# Tuning a minibinder against SPCC1442.07c

The target is the ubiquitin and WLM domain-containing metalloprotease SPCC1442.07c from *Schizosaccharomyces pombe*.

Target sequence: GSIYTFNELVVLDYPHKDRALRYLERLRDDTGIKKIMDSHRWTVPLLSEMDPAEHTRHDSKTLGLNHNQGAHIELRLRTDRYDGFRDYKTVKSTLIHQLTHNVHGEHDSSFWELFRQLTKEADAADLL

Starting minibinder: MSIEDELAELFRRNPDEAVEMIERLIREIRRARREGDPRLRRLVRRARRRFRAFLAALYQSRRVRRALVRLIQLLSRVR

Here is the predicted structure of the unmutated complex.
């Protein structure tokens, strides 16, 4: 298989962790995600679910993190109850957002231009 | 150059050193948890501070990737 992929999928010991693993597998195997990873020659060593207990405030939550330009990407998969899961299209969009951080660290115009381009590329690949 | 930057360079050149440090942290945290050692929180913070340095070796070493997965999972259980 392609080396432009996610090497390890990491889930935590919360209810329904088999579903969390399948969620990450679905993202890894998503036609659009695979296309943009191949086109941009990205390899991500670790893709993990974000600990649902971490990175929260009363009025906001961090939905994704990109550490060290793609070495480790975390995604919030679970809802506040920890036994429910967030909408797939929303989490996929968050992943594309984090992949954009492989190139642009700040949310400037170049970041948003690339994010829109990647989203367009992924959507186009899904129609095939 | 920070201590984390120096460690990142060491681990990039010597991934087995990263594995050894990760495995030592895992052992120390497991022992502290089992024994109710009050130093557990300091060990956890030390492990988290080292993450950026461990990331420097992830691309080149499956052993580092797998060791770090084990550390990540351990840390989630001690919270």
């Amino acid at each position: 298989g392609s080396i432009y992929t996610f090497n390890e999928l990491v889930v935590l010991d919360y209810p329904h962790k088999d579903r969390a693993l399948r969620y990450l597998e679905r993202l890894r195997d998503d036609t659009g995600i695979k296309k943009i990873m191949d086109s941009h020659r990205w390899t991500v060593p670790l893709l993990s679910e974000m600990d649902p207990a971490e990175h929260t405030r009363h009025d906001s939550k961090t939905l994704g993190l990109n550490h060290n330009q793609g070495a480790h990407i975390e995604l919030r998969l679970r809802t506040d109850r920890y036994d429910g899961f967030r909408d797939y299209k929303t989490v996929k969009s968050t992943l594309i957002h984090q992949l954009t951080h492989n190139v642009h660290g700040e949310h400037d115009s170049s970041f948003w231009e690339l994010f829109r381009q990647l989203t367009k590329e992924a959507d186009a690949a899904d129609l095939l | 150059m920070s201590i984390e930057d120096e460690l990142a360079e060491l681990f990039r050149r010597n991934p087995d050193e990263a594995v050894e440090m990760i495995e030592r942290l895992i052992r120390e945290i497991r022992r502290a948890r089992r024994e109710g050692d009050p130093r557990l929180r300091r060990l956890v913070r030390r492990a988290r501070r080292r993450f950026r340095a461990f990331l420097a070796a992830l691309y080149q070493s499956r052993r580092v990737r797998r060791a770090l997965v084990r550390l990540i999972q351990l840390l989630s259980r001690v919270r």

None of these binders was made or tested, so every structure and binding effect described here is a prediction.

## 1. L58V and Q73D

After L58V and Q73D, the binder was predicted to hold the target far more loosely than the starting design, which remained the incumbent. In binder helix 3, L58 had rested against the target's P45, L46 and A71, while Q73 in helix 4 had hydrogen-bonded to the backbone of target V11. Valine and aspartate are shorter and may have fallen short of those partners, but the variant could not be placed reliably on the target.

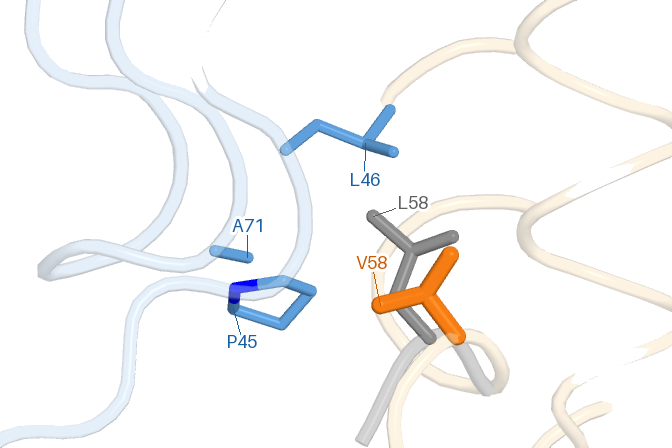
L58V overlaid on the earlier pose near target P45, L46 and A71, with the old side chain gray, the new one orange and target residues blue. These views use one predicted model apiece and draw its polar contacts as dashes; only those that persist from model to model count as bonds in the text.

## 2. Y59Q and S76I

Predicted affinity with Y59Q and S76I showed a steep decline from the incumbent. The binder's Y59 had lain against target T43, P45 and A71 and hydrogen-bonded to the A71 backbone, and its S76 had touched target L12. No trustworthy binding arrangement emerged. Losing the broad aromatic ring could have hurt, as could fitting a bulkier isoleucine into serine's place.

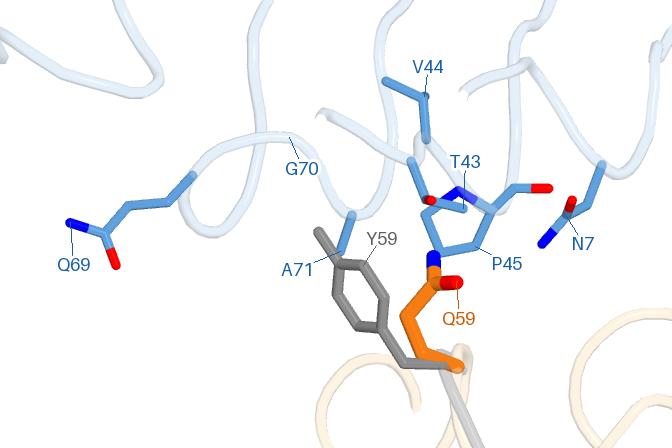
Y59Q overlaid on the earlier pose, with target residues including T43, P45 and A71.

## 3. R52S and L58I

The binder with R52S and L58I was expected to bind more avidly than the incumbent, and both changes were carried forward. R52 in helix 3 had lacked a steady partner, whereas S52 hydrogen-bonded through its backbone to target N68. I58 kept leucine's contacts with target P45 and L46 but gave up A71.

Nearby, binder L55 traded target H67 for A71 and H72, and binder R65 gained a salt bridge to target E8. The helices may have settled into a better position, though neither change can take the credit alone.

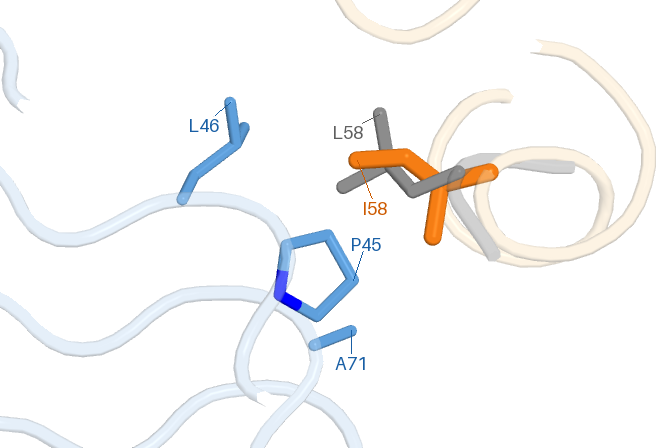
L58I beside target P45, L46 and A71.

## 4. I72L and Q73R

After I72L and Q73R in helix 4, the modelled hold on the target was looser than the incumbent's. L72 sat against target V10 and L46, which isoleucine had only grazed. R73, however, lost glutamine's close contact with target V10 and its hydrogen bond to the V11 backbone. Target L46 also gained binder F51 as a neighbor while losing I58 and L68, so closer packing in one spot may have disturbed it elsewhere.

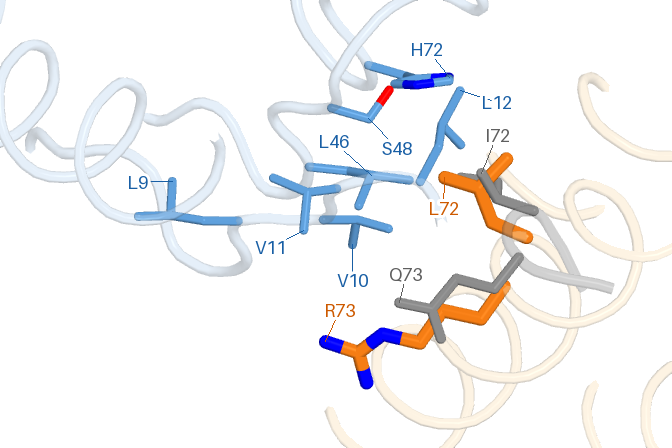
I72L and Q73R, with target residues including V10, V11 and L46.

## 5. R13E, I58L and Q73R

For R13E, I58L and Q73R, computed affinity fell far below the incumbent's. Position 13 in binder helix 1 had no stable target contact before or after. L58 regained target A71, and R73 kept the bond to the target's V11 backbone, though not the contact with V10.

Other losses lay farther away: binder S52 and Y59 lost their hydrogen bonds to target N68 and T43, and binder R65 its salt bridge to target E8. The local contacts do little to explain so large a drop.

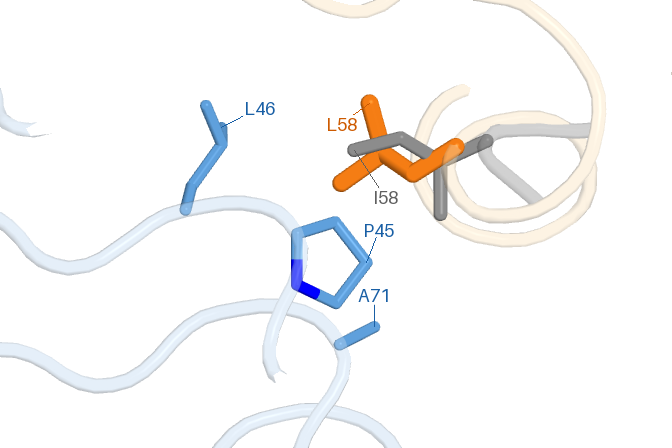
I58L beside target P45, L46 and A71.

## 6. V69A and I72L

With V69A and I72L, the binder was predicted to bind less avidly than the incumbent. V69 had covered target E8 and V10, but the smaller alanine reached only V10. L72 leaned on target V10 and H72, apparently without making up the difference. In helix 3, binder S52 lost its bond to target N68, and binder Y59 switched from the backbone of target T43 to that of A71.

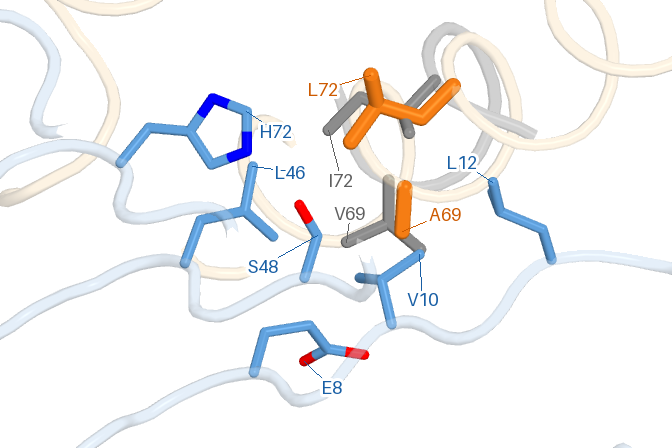
I72L and V69A, with target residues including E8, V10 and H72.

## 7. S52L, A56S and V69I

After S52L, A56S and V69I, the predicted grip was much looser than the incumbent's. L52 lost the backbone hydrogen bond to target N68, S56 lacked alanine's faint contact with it, and binder L55 let go of it too. I69 added target L46 to valine's contacts, but binder L68 lost that same partner. The retreat of helix 3 from target N68 plausibly contributed.

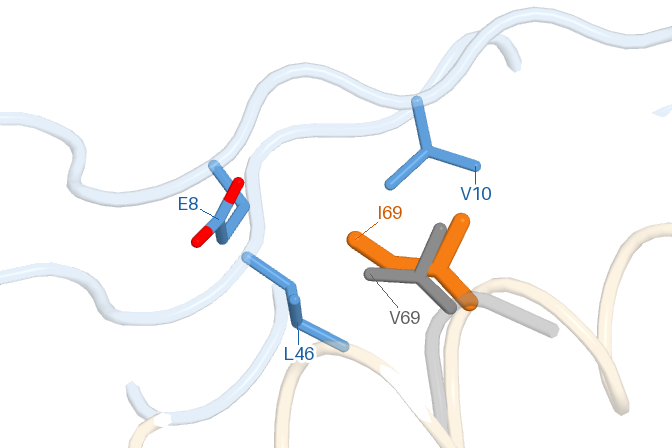
V69I beside target E8, V10 and L46.

## 8. A56G, R65Y and L68E

The affinity prediction for A56G, R65Y and L68E was a large decline from the incumbent. Binder R65 had formed a salt bridge with target E8, binder L68 had rested on target L46, and binder A56 had brushed target N68.

The variant had no dependable pose, but chemistry offers suspects. Tyrosine removes the positive charge, glutamate puts a charge against a greasy leucine, and glycine tends to destabilize helices.

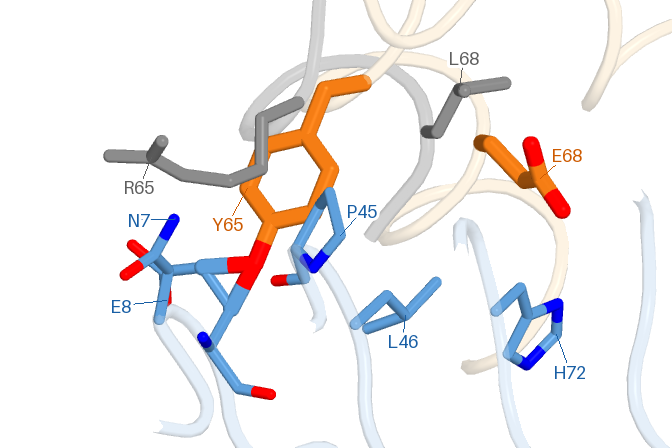
R65Y and L68E, with target residues including E8, P45 and L46.

## 9. R65Y, I72S and R79K

The binder carrying R65Y, I72S and R79K was expected to bind far less avidly than the incumbent. Its placement was too uncertain to read new contacts. Previously, the terminal R79 had hydrogen-bonded to target Y14 and formed salt bridges with D51 and E54, a network that lysine's single amino group may struggle to match. Tyrosine again removed the charge facing target E8, and S72 put a polar group near the target's V10, L12 and L46.

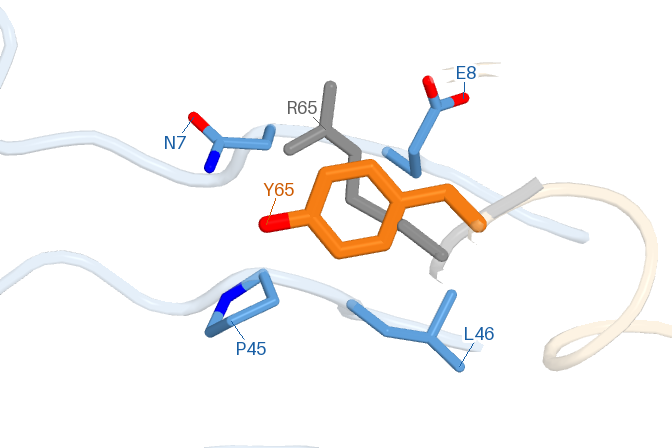
R65Y beside target N7, E8, P45 and L46.

## 10. L55A, Y59R and Q60R

After L55A, Y59R and Q60R, the binder was predicted to hold on more tightly, and it became the new incumbent. R59 preserved tyrosine's contact with target P45 and its bond to the T43 backbone, adding hydrogen bonds to the T43 side chain and Q69 backbone. Arginine suits such a spot because its long stem can lie against proline while its tip donates hydrogen bonds.

A55 touched target H67 in place of N68, A71 and H72, and position 60 still had no steady partner. Meanwhile, binder R48 gained a hydrogen bond to target H55 and a salt bridge to E74, and binder F51 met target H72. Binder S52 lost its bond to target N68. Trimming residue 55 may have let helix 3 reseat, although no variant isolated that change.

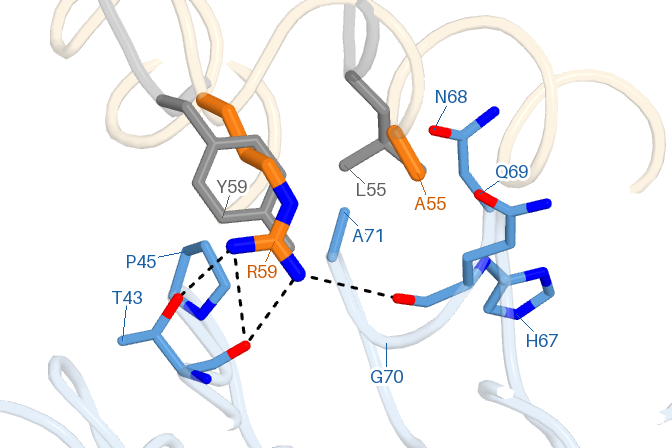
Y59R and L55A, with target residues including T43, P45, H67 and Q69.

## 11. S52D and I72V

Computed affinity with S52D and I72V declined from the incumbent. D52 kept serine's hydrogen bond to target H67, while V72 skimmed only target L12 and H72, losing isoleucine's light contact with V10, L46 and S48. Binder R48 exchanged its bond to target H55 for a salt bridge to E54, and binder R59 lost target Q69. Either those shifts or the thinner hydrophobic cover could have been responsible.

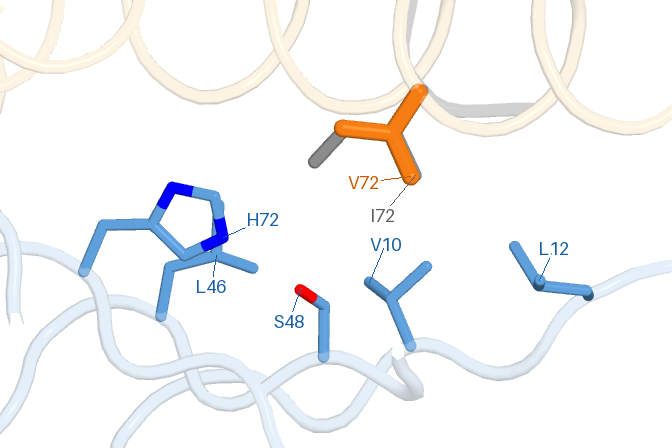
I72V among target V10, L12, L46, S48 and H72.

## 12. L68V and Q73K

With L68V and Q73K, the binder was expected to bind about as avidly as the incumbent, which was retained. V68 only grazed target L46, where leucine had sat firmly, and K73 likewise drew back from target V10. Close packing at these helix 4 positions therefore seemed dispensable in this setting.

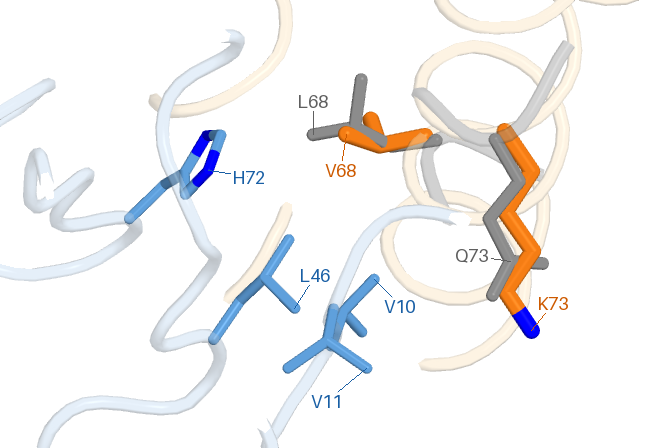
L68V and Q73K beside target V10, V11, L46 and H72.

## 13. F51L and A55R

After F51L and A55R, the modelled hold was looser than the incumbent's. R55 itself was well connected, lying against target H67 and H72, hydrogen-bonding to H72 and forming a salt bridge with E74. But L51 lost phenylalanine's contact with target H72, binder S52 lost its bond to target H67, and binder R48 gave up target H55 and E74 for a salt bridge to E54. The new arginine may simply have taken partners from its neighbors.

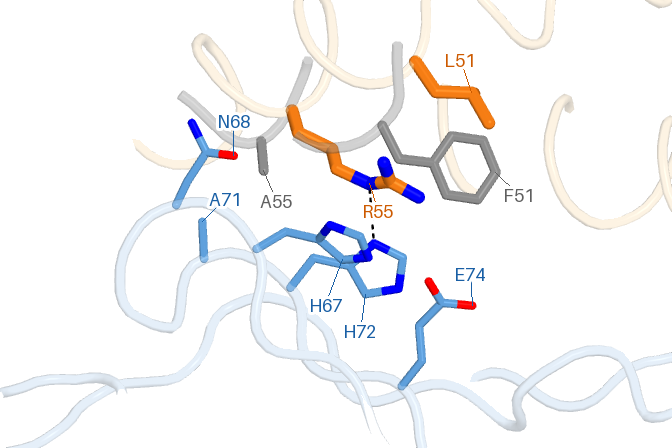
A55R and F51L, with target residues including H67, H72 and E74.

## 14. R48K, S52K and A56V

Predicted affinity for R48K, S52K and A56V was down from the incumbent. K48 formed a salt bridge with target E54 but lacked arginine's links to H55 and E74, suggesting that charge alone was not enough. K52 lost serine's hydrogen bond to target H67, and V56 stayed at the fringe of target N68. New hydrogen bonds from binder A55 and S76 to target N68 and D13 apparently did not compensate.

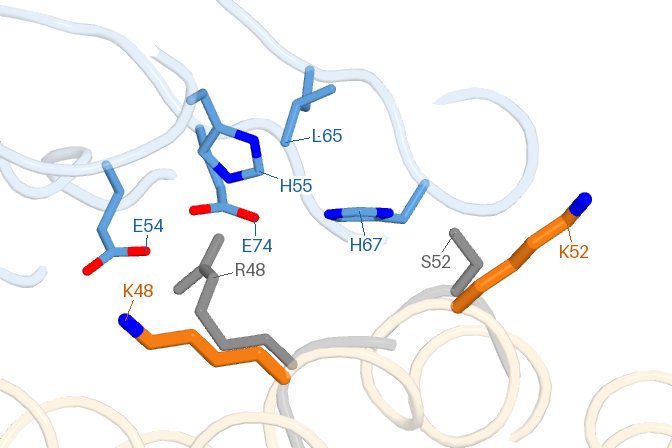
R48K and S52K, with target residues including E54, H55, H67 and E74.

## 15. R12L and I58L

The binder with R12L and I58L was predicted to bind about as avidly as the incumbent, and neither change was kept. In helix 1, L12 lost arginine's marginal contact with target N68. L58 covered target P45 and A71, as isoleucine had, and also reached H72. Either isomer seemed acceptable here, a reason not to credit L58I alone for the gain in variant 3.

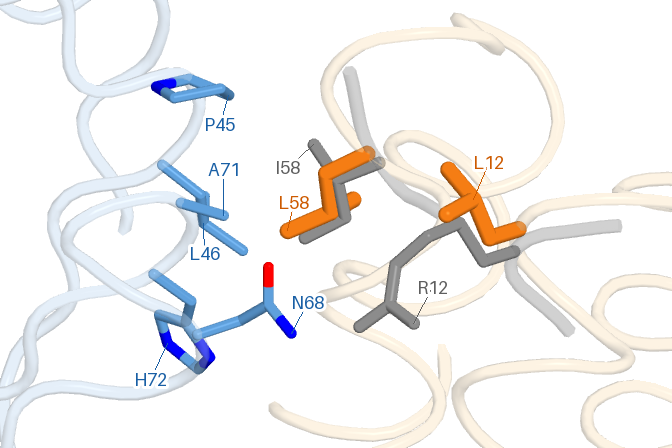
I58L and R12L, with target residues including P45, N68, A71 and H72.

## 16. F51H, R59Q and S76T

After F51H, R59Q and S76T, the computed grip was far looser than the incumbent's. Q59 still touched target P45 but lost arginine's hydrogen bonds to T43 and Q69, probably because it is shorter. H51 met target H67 and hydrogen-bonded to H72, while T76 stayed on target L12. Binder R48 also lost target H55 and E74, so the cost may have been spread along helix 3.

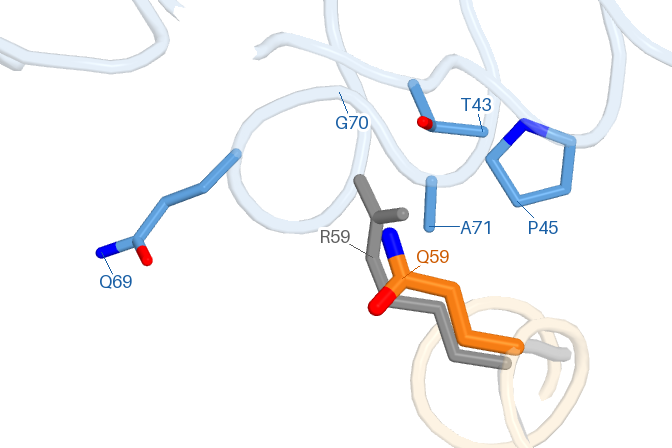
R59Q, with target residues including T43, P45 and Q69.

## 17. R65P, Q73N and R79Y

The affinity prediction for R65P, Q73N and R79Y dropped sharply from the incumbent. The arginines had formed salt bridges with target E8 and D51, respectively, and Q73 had rested on target V10. No reliable pose was found for the variant. Removing both charges is a plausible cause, and proline, which lacks a backbone hydrogen-bond donor, may also have distorted helix 4.

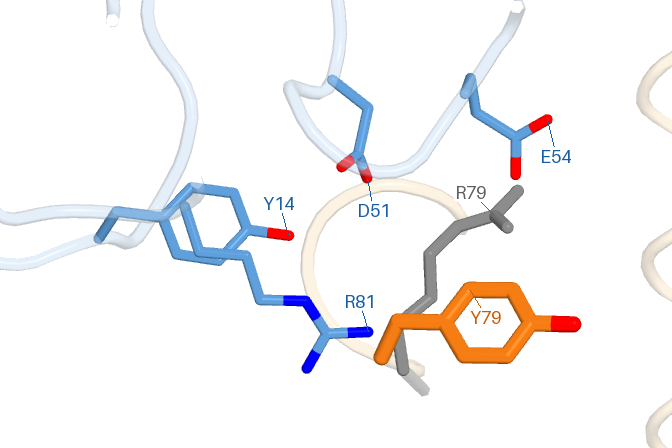
R79Y overlaid on the earlier pose near target Y14, D51, E54 and R81.

## 18. F51L and I58D

With F51L and I58D, the binder was expected to bind much less avidly than the incumbent. D58 stayed against target P45 and A71, but these nonpolar side chains offer a carboxylate little in return for the water it must shed, which probably made the contact costly. L51 again lost target H72, binder R48 swapped target H55 and E74 for a salt bridge to E54, and binder A55 left target H67.

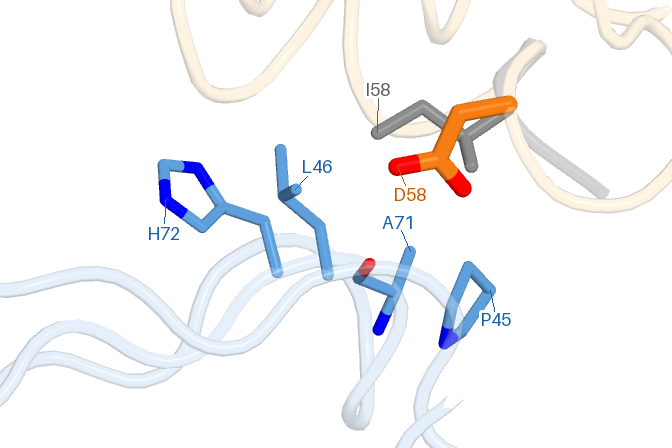
I58D beside target P45, L46, A71 and H72.

## 19. R48K, F51Y and A56R

After R48K, F51Y and A56R, the binder was predicted to hold on far more loosely than the incumbent. Y51 contacted target H67 and hydrogen-bonded to H72, and R56 settled against target N68. Yet K48 again paired with target E54 without reaching H55 or E74, and binder R59 lost its bond to the side chain of target T43. The added contacts seem to have been worth less than the lost ones.

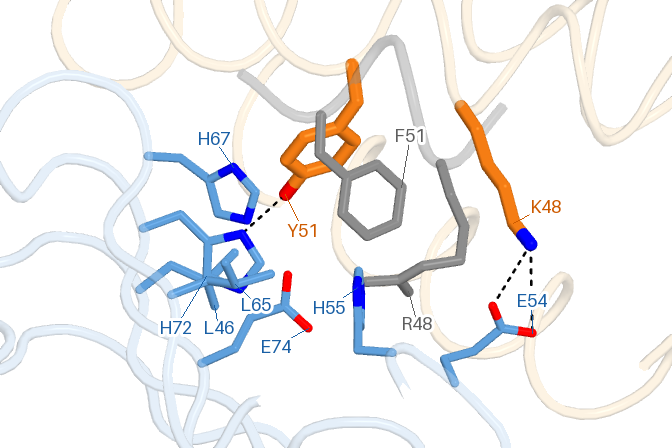
R48K and F51Y, with target residues including E54, H55, H67, H72 and E74.

## The best design and what this target wants

The best design was variant 10, which carried R52S, L55A, L58I, Y59R and Q60R and was predicted to bind far better than the start, with a confidently modelled interface.

Final sequence: MSIEDELAELFRRNPDEAVEMIERLIREIRRARREGDPRLRRLVRRARRRFSAFAAAIRRSRRVRRALVRLIQLLSRVR

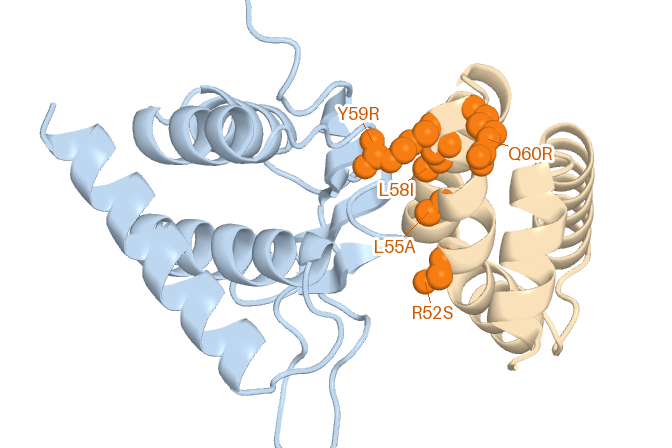
The final complex, with the target pale blue, the binder pale orange and side chains that differ from the start as orange spheres.

Because changes always came in groups, the preferences at each position are inferences. On binder helix 3, the predictions favor arginine at 48 to reach target H55 and E74, and arginine at 59 to bond with target T43 and Q69. Between them, they favor phenylalanine at 51 against target H72, small residues at 52 and 55 beside target H67, alanine at 56, and isoleucine or leucine at 58 over target P45 and A71.

On helix 4 and the tail, they favor arginines at 65 and 79, facing target E8 and D51. Aliphatic side chains at 68, 69 and 72 suit the target's V10, L12 and L46 patch. Valine at 68 with lysine at 73 was tolerated, whereas every variant that altered binder V69 or I72 fared worse.

The predictions argue against acids at 58 or 68, glutamine at 59, lysine at 48 and any of the tried replacements for binder R65. They also discourage adding contacts at the expense of those already made by the binder's R48 and R59.